# Reshaping a minibinder for a PemK/MazF toxin

The target is a type II toxin-antitoxin system PemK/MazF family toxin from Ignatzschineria: MAKGLRYQPKKGSILICDFSGNKVPEFNKKRPVLVLFKDRYNPKLVTVLPISSKKSFGNQAEFQVECPTPTDLDSAKSSYIKCNYITVVSIERLSLIKTYNAKGKINVMNKLDETRFQEAKEKVASWLKSYNIIYEPVRGF

The starting design is a 77-residue minibinder: HRPPVDVEILPDRSIVIRLGEGVKHPSPEDLLRAVRRAVARARRRARRRGEPAPLSERELTGPNLASVIYAHQELRQ

Predicted starting complex, target first:
């Protein structure tokens, strides 16, 4: 039984990620994600950003990108790519967005336009700069 | 045993990464283990001092912080 992808998806792809098995406050449900980049060290890993219908406010608002709802392009509701919730996941957690239901074909967005993808990359970079990450020499062991 | 990577979260929110000799890219498992230890230590220190945690509850989950560090390494190229 196929339980997920067998290959690393291309950057800019939008897929469903099954976060089940994670502990609160980690993500622990299925939700759409944007593929940010493939992992260059482990072929089973990819870095993703979750996509949510809930808009961020306050000091997190600058780290989101508004986009059409990827699971239903005919929806009037927007979705938001959360650039401050960077997550490395196994490709086994990923599946394609369903393009069909009992009522017929569903219009989905399975790839983000380049403009929004570049905006998301910039906001990820800005978020990462908010961390002061220091690499110390080996002698600290 | 000495781990191939160690992580420390300082009160000023700095995250210190110490790689073992010859280690260029720690495995996801070693990084996650190191991050989980660092988060637990930071939470205990904050509780003992009656201070807010240095990072939000979401940020202080081990997998999320490990993902930030992993992504940071990749984006530095």
């Amino acid at each position: 039984m196929a339980k997920g992808l067998r290959y690393q998806p291309k950057k800019g792809s939008i897929l469903i990620c099954d976060f089940s098995g994670n502990k609160v406050p980690e993500f622990n449900k299925k939700r759409p994600v944007l593929v940010l980049f493939k992992d260059r060290y482990n072929p089973k890993l990819v870095t993703v950003l979750p996509i949510s219908s809930k808009k961020s406010f306050g000091n997190q608002a600058e780290f989101q990108v508004e986009c059409p709802t990827p699971t239903d392009l005919d929806s009037a509701k927007s979705s938001y790519i959360k650039c401050n919730y960077i997550t490395v996941v196994s490709i086994e957690r990923l599946s394609l967005i369903k393009t069909y239901n009992a009522k017929g074909k569903i219009n989905v967005m399975n790839k983000l336009d380049e403009t929004r993808f570049q905006e998301a990359k910039e906001k990820v970079a800005s978020w990462l700069k908010s961390y002061n990450i220091i690499y110390e020499p080996v002698r600290g062991f | 045993h000495r781990p191939p990577v160690d992580v420390e979260i300082l009160p000023d929110r700095s995250i210190v990464i110490r790689l073992g000799e010859g280690v260029k890219h720690p495995s996801p498992e070693d990084l996650l283990r190191a991050v989980r230890r660092a988060v637990a230590r930071a939470r205990r220190r904050a509780r003992r001092r009656g201070e807010p945690a240095p990072l939000s509850e979401r940020e202080l989950t081990g997998p999320n912080l490990a993902s930030v560090i992993y992504a940071h390494q990749e984006l530095r190229q």

The binder's second strand pairs with the target strand running from Asn132 to Glu136. Its third helix lies across a neighboring target surface that includes Phe37, Asp39, Ile86 to Val88, Tyr131 and Tyr135. All structures and binding effects here come from computation, not measurement.

Each round makes replacements in the binder and compares the result with the reference, the best design so far, which is initially the starting design.

## Round 1: Arg58Ile/Ser67Thr

Is Arg58Ile/Ser67Thr predicted to strengthen binding to the target? No, modelled binding gets weaker, and the reference stays.

In the binder's second helix, Arg58 rests against target Tyr85, whereas the shorter isoleucine only grazes Pro25. In the third helix, threonine keeps Ser67's contact with target Thr87 and adds Ile86, but gives up the hydrogen bond to Val88's backbone. Either loss could be responsible.

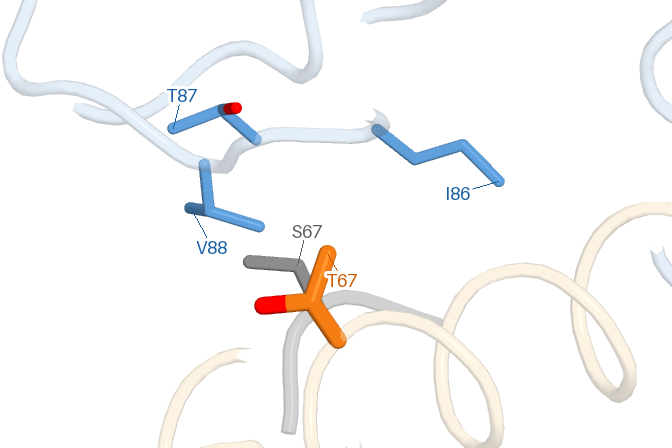
Ser67Thr beside target Ile86, Thr87 and Val88, with the old side chain gray, the new one orange and target residues blue. Throughout, dashed lines are the polar contacts of just the one model drawn; the text follows the consensus of the predictions, so the two can differ.

## Round 2: Ile17Leu/His72Phe

What does Ile17Leu/His72Phe do to the predicted strength of the complex? Nothing notable, so neither replacement is kept.

Leucine preserves Ile17's strand pairing and contact with target Tyr135, but lets go of Ile133. Phenylalanine still touches Ile133 from the third helix, while losing His72's packing and hydrogen bond with Tyr135. These particular contacts appear dispensable in this combination.

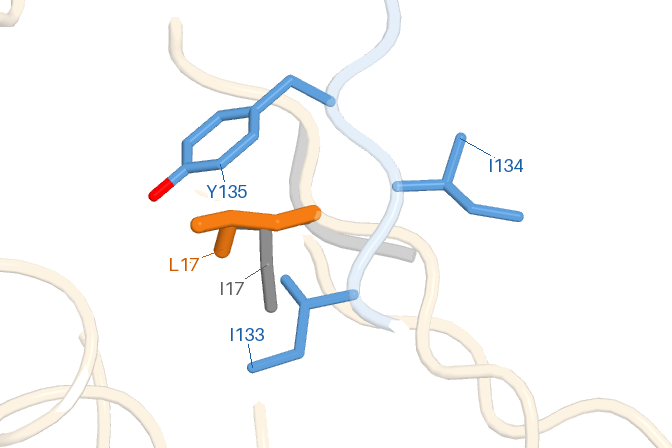
Ile17Leu beside target Ile133, Ile134 and Tyr135.

## Round 3: Ile15Leu/Ala71Val

How does Ile15Leu/Ala71Val change binding to the target? It greatly boosts predicted binding, and the variant becomes the reference.

On the binder's strand, leucine makes the same contacts as isoleucine, lying against target Tyr131 and Ile133. In the third helix, Ala71 touches only target Ile86, while valine also reaches Phe37. Nearby, binder Leu65 gains Tyr131, and Glu74 trades its salt bridge with target Arg40 for a hydrogen bond to that residue's backbone. Better filling of a hydrophobic patch is a plausible explanation, though neither replacement is tested alone.

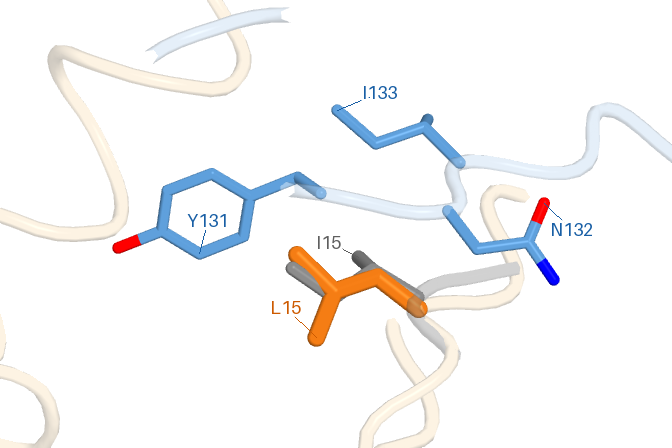
Ile15Leu beside target Tyr131, Asn132 and Ile133.

## Round 4: Leu31Ile/Tyr70Arg

Would you expect Leu31Ile/Tyr70Arg to gain or lose affinity relative to the reference? It loses a great deal of predicted affinity and is dropped.

Position 31, in the binder's first helix, has no lasting target contact with either side chain. Tyr70 lies against target Asp39 and Val88 and hydrogen-bonds to Asp39. Arginine keeps Val88 and forms a salt bridge with Asp39, but no longer packs against it. A flexible charged chain may be a poor substitute for the ring, although Leu31Ile could also disturb the binder's fold.

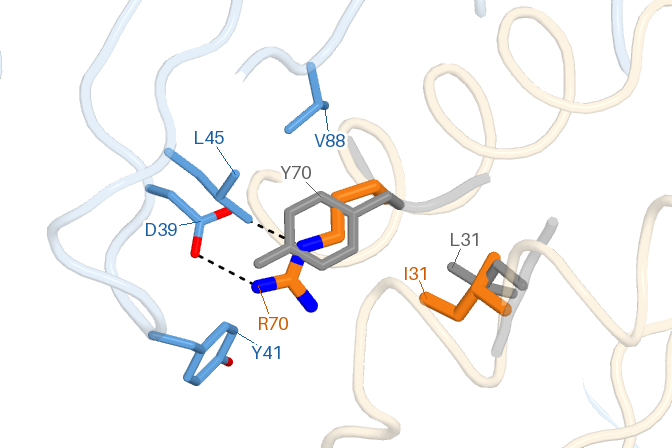
Tyr70Arg and Leu31Ile, with target Asp39, Tyr41, Leu45 and Val88.

## Round 5: Ile17Phe/Arg36Asn

Does Ile17Phe/Arg36Asn strengthen binding in the model? No, predicted binding gets weaker, and the reference is unchanged.

Phenylalanine keeps the strand pairing and target Tyr135 but loses Ile133, and binder Leu65 and Gln73 slip off target Tyr131 and Tyr135, respectively. Position 36, in the first helix, makes no persistent contact before or after. Leucine at 17 also loses Ile133 in round 2 without a net penalty, so the cause may instead be the ring's bulk or an indirect effect of Arg36Asn.

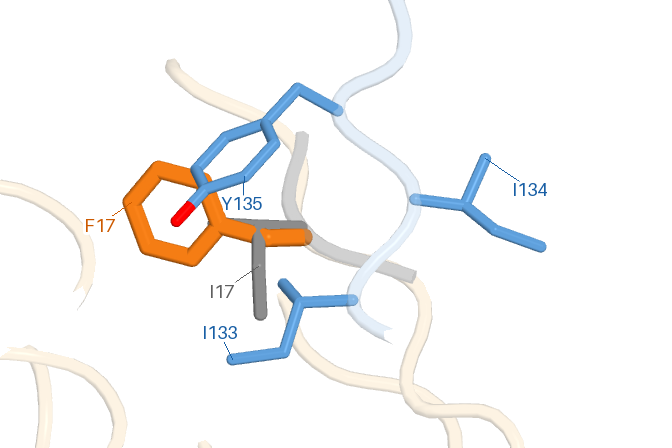
Ile17Phe beside target Ile133, Ile134 and Tyr135.

## Round 6: Val16Tyr

What does Val16Tyr do to the strength of the modelled complex? Very little, and valine stays.

Val16, on the binder's pairing strand, touches target Glu136, while tyrosine touches Ile134 instead. Both side chains suit a strand, and the larger one seems simply to exchange one contact for another.

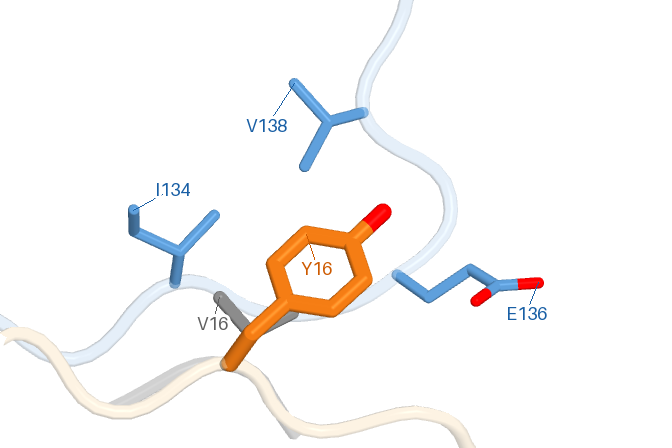
Val16Tyr beside target Ile134, Glu136 and Val138.

## Round 7: Leu19Pro

How does Leu19Pro alter binding? It erodes predicted binding and is not carried forward.

Leu19, at the end of the same binder strand, only brushes target Glu136 and Val138. Proline brushes these and Pro137, while binder Arg2 loses target Phe141 and Ser67 loses its packing on Val88. Proline restricts the backbone and lacks an amide hydrogen, so strain in the strand is a reasonable inference.

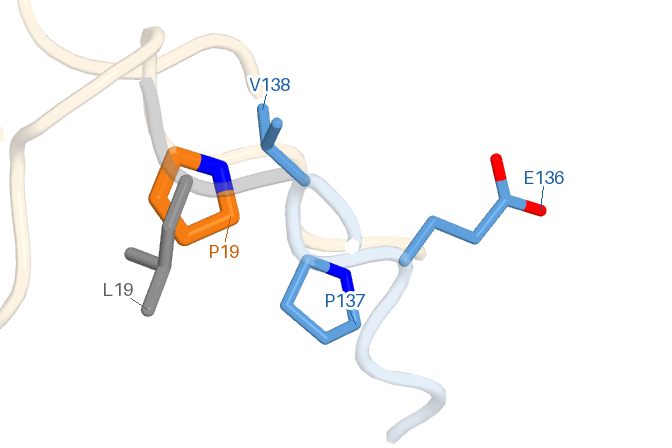
Leu19Pro beside target Glu136, Pro137 and Val138.

## Round 8: Pro28Thr/Tyr70Phe

Can you tell whether Pro28Thr/Tyr70Phe gains or loses affinity? Its computed affinity falls sharply, so the reference stands.

In the first helix, threonine keeps Pro28's contact with target Leu45, adds Val88 and hydrogen-bonds to Asp39. Phenylalanine, lacking Tyr70's hydroxyl, leaves Asp39 and Val88 and only skims Arg40 and Thr47. Together with round 4, this suggests that position 70 needs both ring and hydroxyl, though each test includes a second replacement.

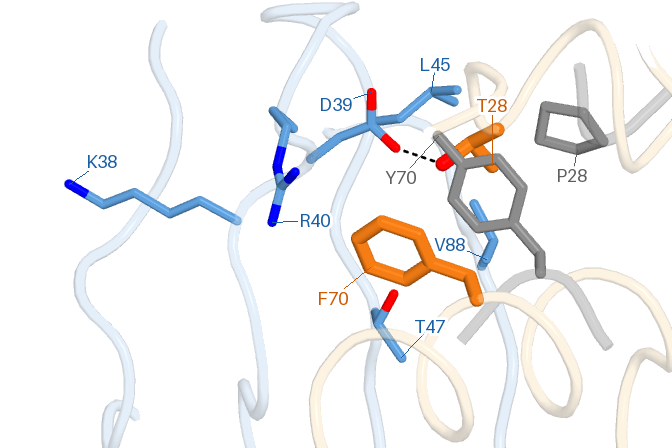
Tyr70Phe and Pro28Thr, with target Lys38, Asp39, Arg40, Leu45, Thr47 and Val88.

## Round 9: Arg2Met

Is Arg2Met expected to tighten binding? No, predicted binding stays about the same, and arginine is retained.

Arg2, in a loop at the binder's beginning, touches the target's terminal Phe141 and hydrogen-bonds to its backbone. Methionine makes no lasting contact, while elsewhere binder Arg36 gains a salt bridge with target Glu26. Contacts between chain ends may be worth little, or the gain may offset the loss.

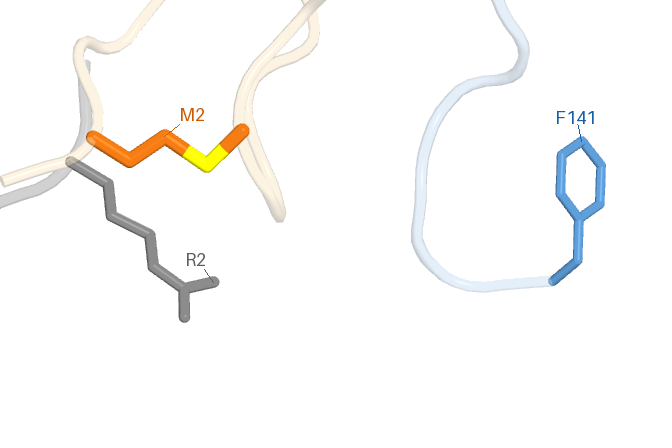
Arg2Met with target Phe141.

## Round 10: Ser14Met/Gln73Val

What does Ser14Met/Gln73Val do to the complex? It weakens it severely in the prediction, and both replacements are discarded.

In the reference, Ser14 hydrogen-bonds to target Asn132 from the strand, and Gln73 lies against target Tyr135 from the third helix. The variant cannot be placed reliably on the target, so its contacts are unknown. Methionine lacks serine's hydroxyl and valine is less suited to a helix than glutamine, and either could matter.

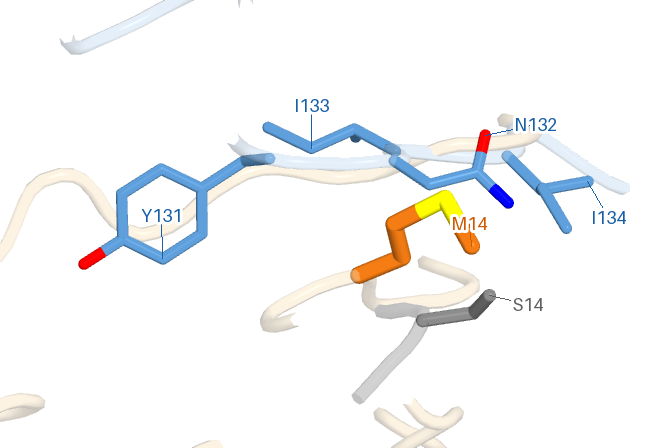
Ser14Met, laid onto the earlier design's pose, with target Tyr131, Asn132, Ile133 and Ile134.

## Round 11: Gly20Arg/Ser67Asp

How does Gly20Arg/Ser67Asp affect binding? It boosts modelled binding, making this the new reference.

In the loop after the binder's strand, arginine only grazes target Val138 and Phe141, as glycine does. Aspartate retains serine's packing on target Thr87 and Val88 and the hydrogen bond to Val88's backbone. Binder Glu59 gains packing on target Tyr131, but such similar contacts do not explain the improvement or reveal which replacement supplies it.

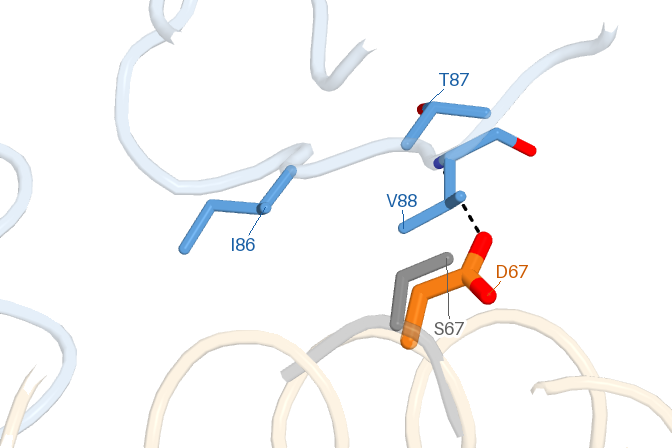
Ser67Asp beside target Ile86, Thr87 and Val88.

## Round 12: Arg18Phe/Asp67Pro

Does Arg18Phe/Asp67Pro gain or lose affinity against the reference? It suffers a large predicted loss and is set aside.

Arg18 forms a salt bridge from the binder's strand to target Glu136, and Asp67 hydrogen-bonds to target Val88's backbone. Phenylalanine has no charge, and proline has no polar side chain and can distort a helix. No trustworthy arrangement emerges for this complex, so these remain possible causes.

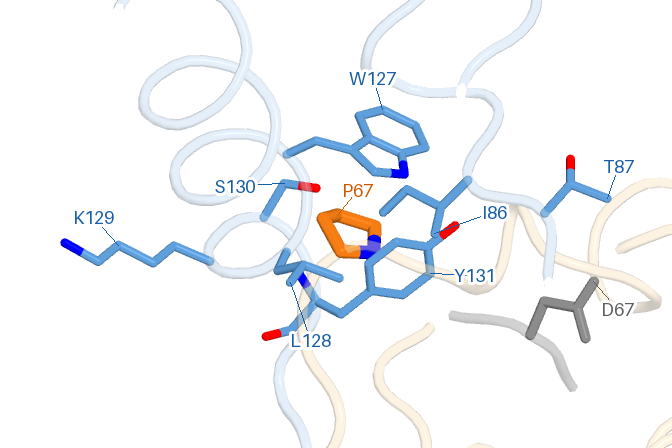
Asp67Pro, laid onto the earlier design's pose, with target Ile86, Thr87 and Trp127 to Tyr131.

## Round 13: Arg18Met

Does Arg18Met strengthen binding to the target? No, predicted binding gets much weaker, and arginine stays.

Methionine is long and flexible like arginine, but neutral. The salt bridge and packing with target Glu136 vanish, the binder shifts position, and its Leu15 loses target Tyr131. This lone replacement shows that Arg18 matters in the model, probably because its charge helps hold the strand in place, which also fits round 12.

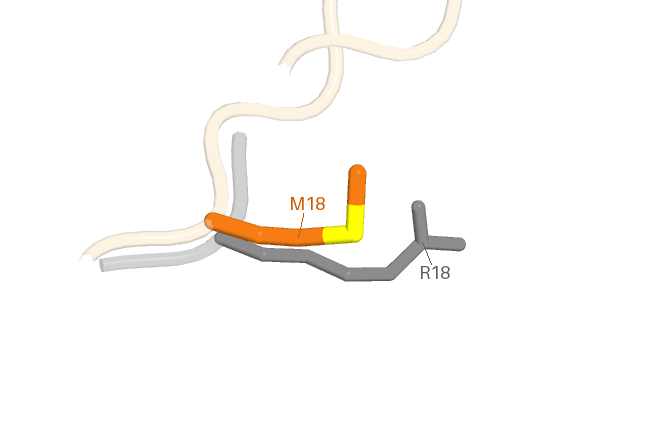
Arg18Met, with the old binder laid onto the new pose and no target residue near enough to draw.

## Round 14: Leu15Tyr

What does Leu15Tyr do to predicted binding strength? Nothing of note, so leucine remains.

Tyrosine preserves the strand pairing and the packing on target Tyr131 and Ile133. Meanwhile, binder Arg58 loses its packing on target Tyr85, and Glu59 loses its contacts with Tyr131. The position seems to accept a ring without profiting from it.

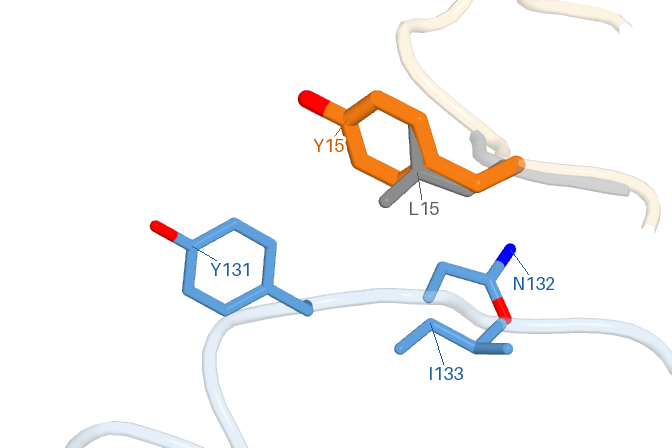
Leu15Tyr beside target Tyr131, Asn132 and Ile133.

## Round 15: Ser14Thr

How does Ser14Thr change binding? It improves computed binding, and the variant takes over as the reference.

Threonine keeps serine's hydrogen bond and packing with target Asn132. Next door, binder Arg13 gains packing and hydrogen bonding with target Ser130, although Glu59 stops packing on Tyr131. Threonine's branched side chain favors strands, so it may steady this segment and position Arg13 while preserving the hydroxyl.

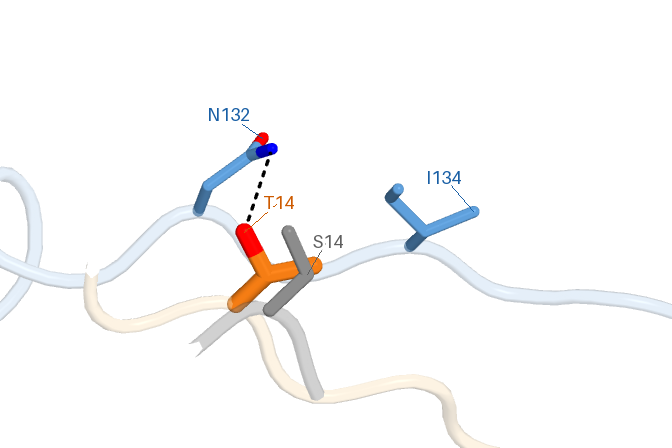
Ser14Thr beside target Asn132 and Ile134.

## Round 16: Arg13Lys/Glu21Leu

Would Arg13Lys/Glu21Leu gain or lose affinity? It is predicted to lose affinity, and the reference holds.

From the loop before the strand, Arg13 hydrogen-bonds to target Ser130, packs on Ser130 and Tyr131, and pairs its backbone with Asn132. Lysine keeps the charge but only brushes Asn132. Loop residue Glu21 has no lasting contact, and leucine there merely grazes target Val138. Losing arginine's broad hydrogen-bonding group is the likelier cause, though it is not isolated.

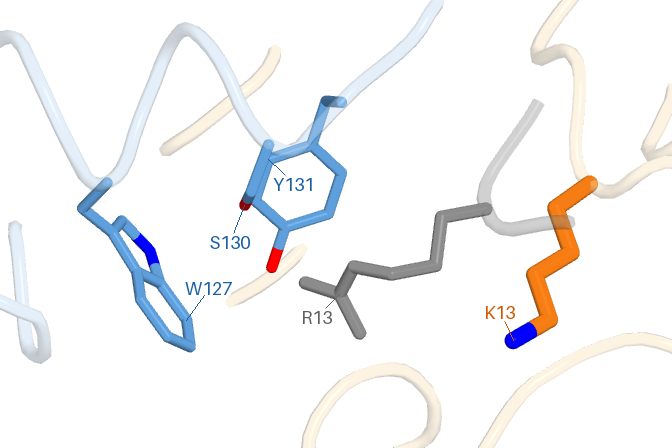
Arg13Lys with target Trp127, Ser130 and Tyr131.

## The resulting design

The best design comes from round 15 and carries Ser14Thr/Ile15Leu/Gly20Arg/Ser67Asp/Ala71Val: HRPPVDVEILPDRTLVIRLREGVKHPSPEDLLRAVRRAVARARRRARRRGEPAPLSERELTGPNLADVIYVHQELRQ

It is predicted to bind far better than the starting design, with a confidently modelled interface.

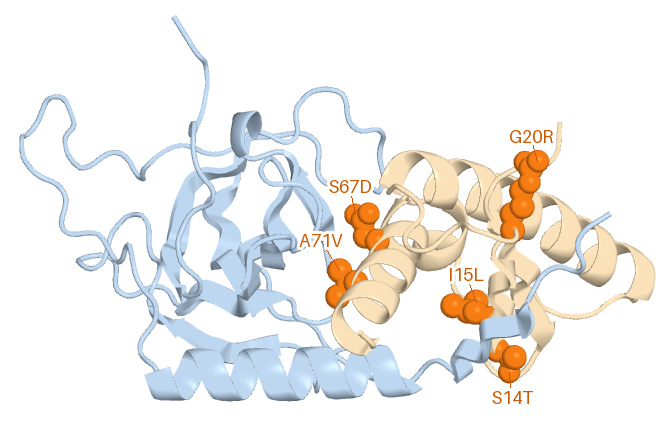
The whole final complex, with the target pale blue, the binder pale orange and side chains that differ from the start as orange spheres.

## What this target wants from a binder

The predictions favor a strand paired with target Asn132 to Glu136. The clearest side-chain preferences are binder Arg18 opposite Glu136 and Thr14 against Asn132, each tested alone. Arg13 appears to suit target Ser130. Leucine or tyrosine at 15 can cover Tyr131 and Ile133, position 17 seems to suit isoleucine or leucine, and positions 2 and 16 tolerate the replacements tried.

On the third helix, where the evidence comes from paired replacements, the predictions favor a small polar residue such as Asp67 that hydrogen-bonds to target Val88's backbone. They also favor Tyr70 spanning target Asp39 and Val88, and hydrophobic Val71 against Phe37 and Ile86.

They argue against removing the charge at 18 or putting proline at 19, and more tentatively against proline at 67, methionine at 14, lysine at 13, or trading Tyr70 for only a charge or only a ring.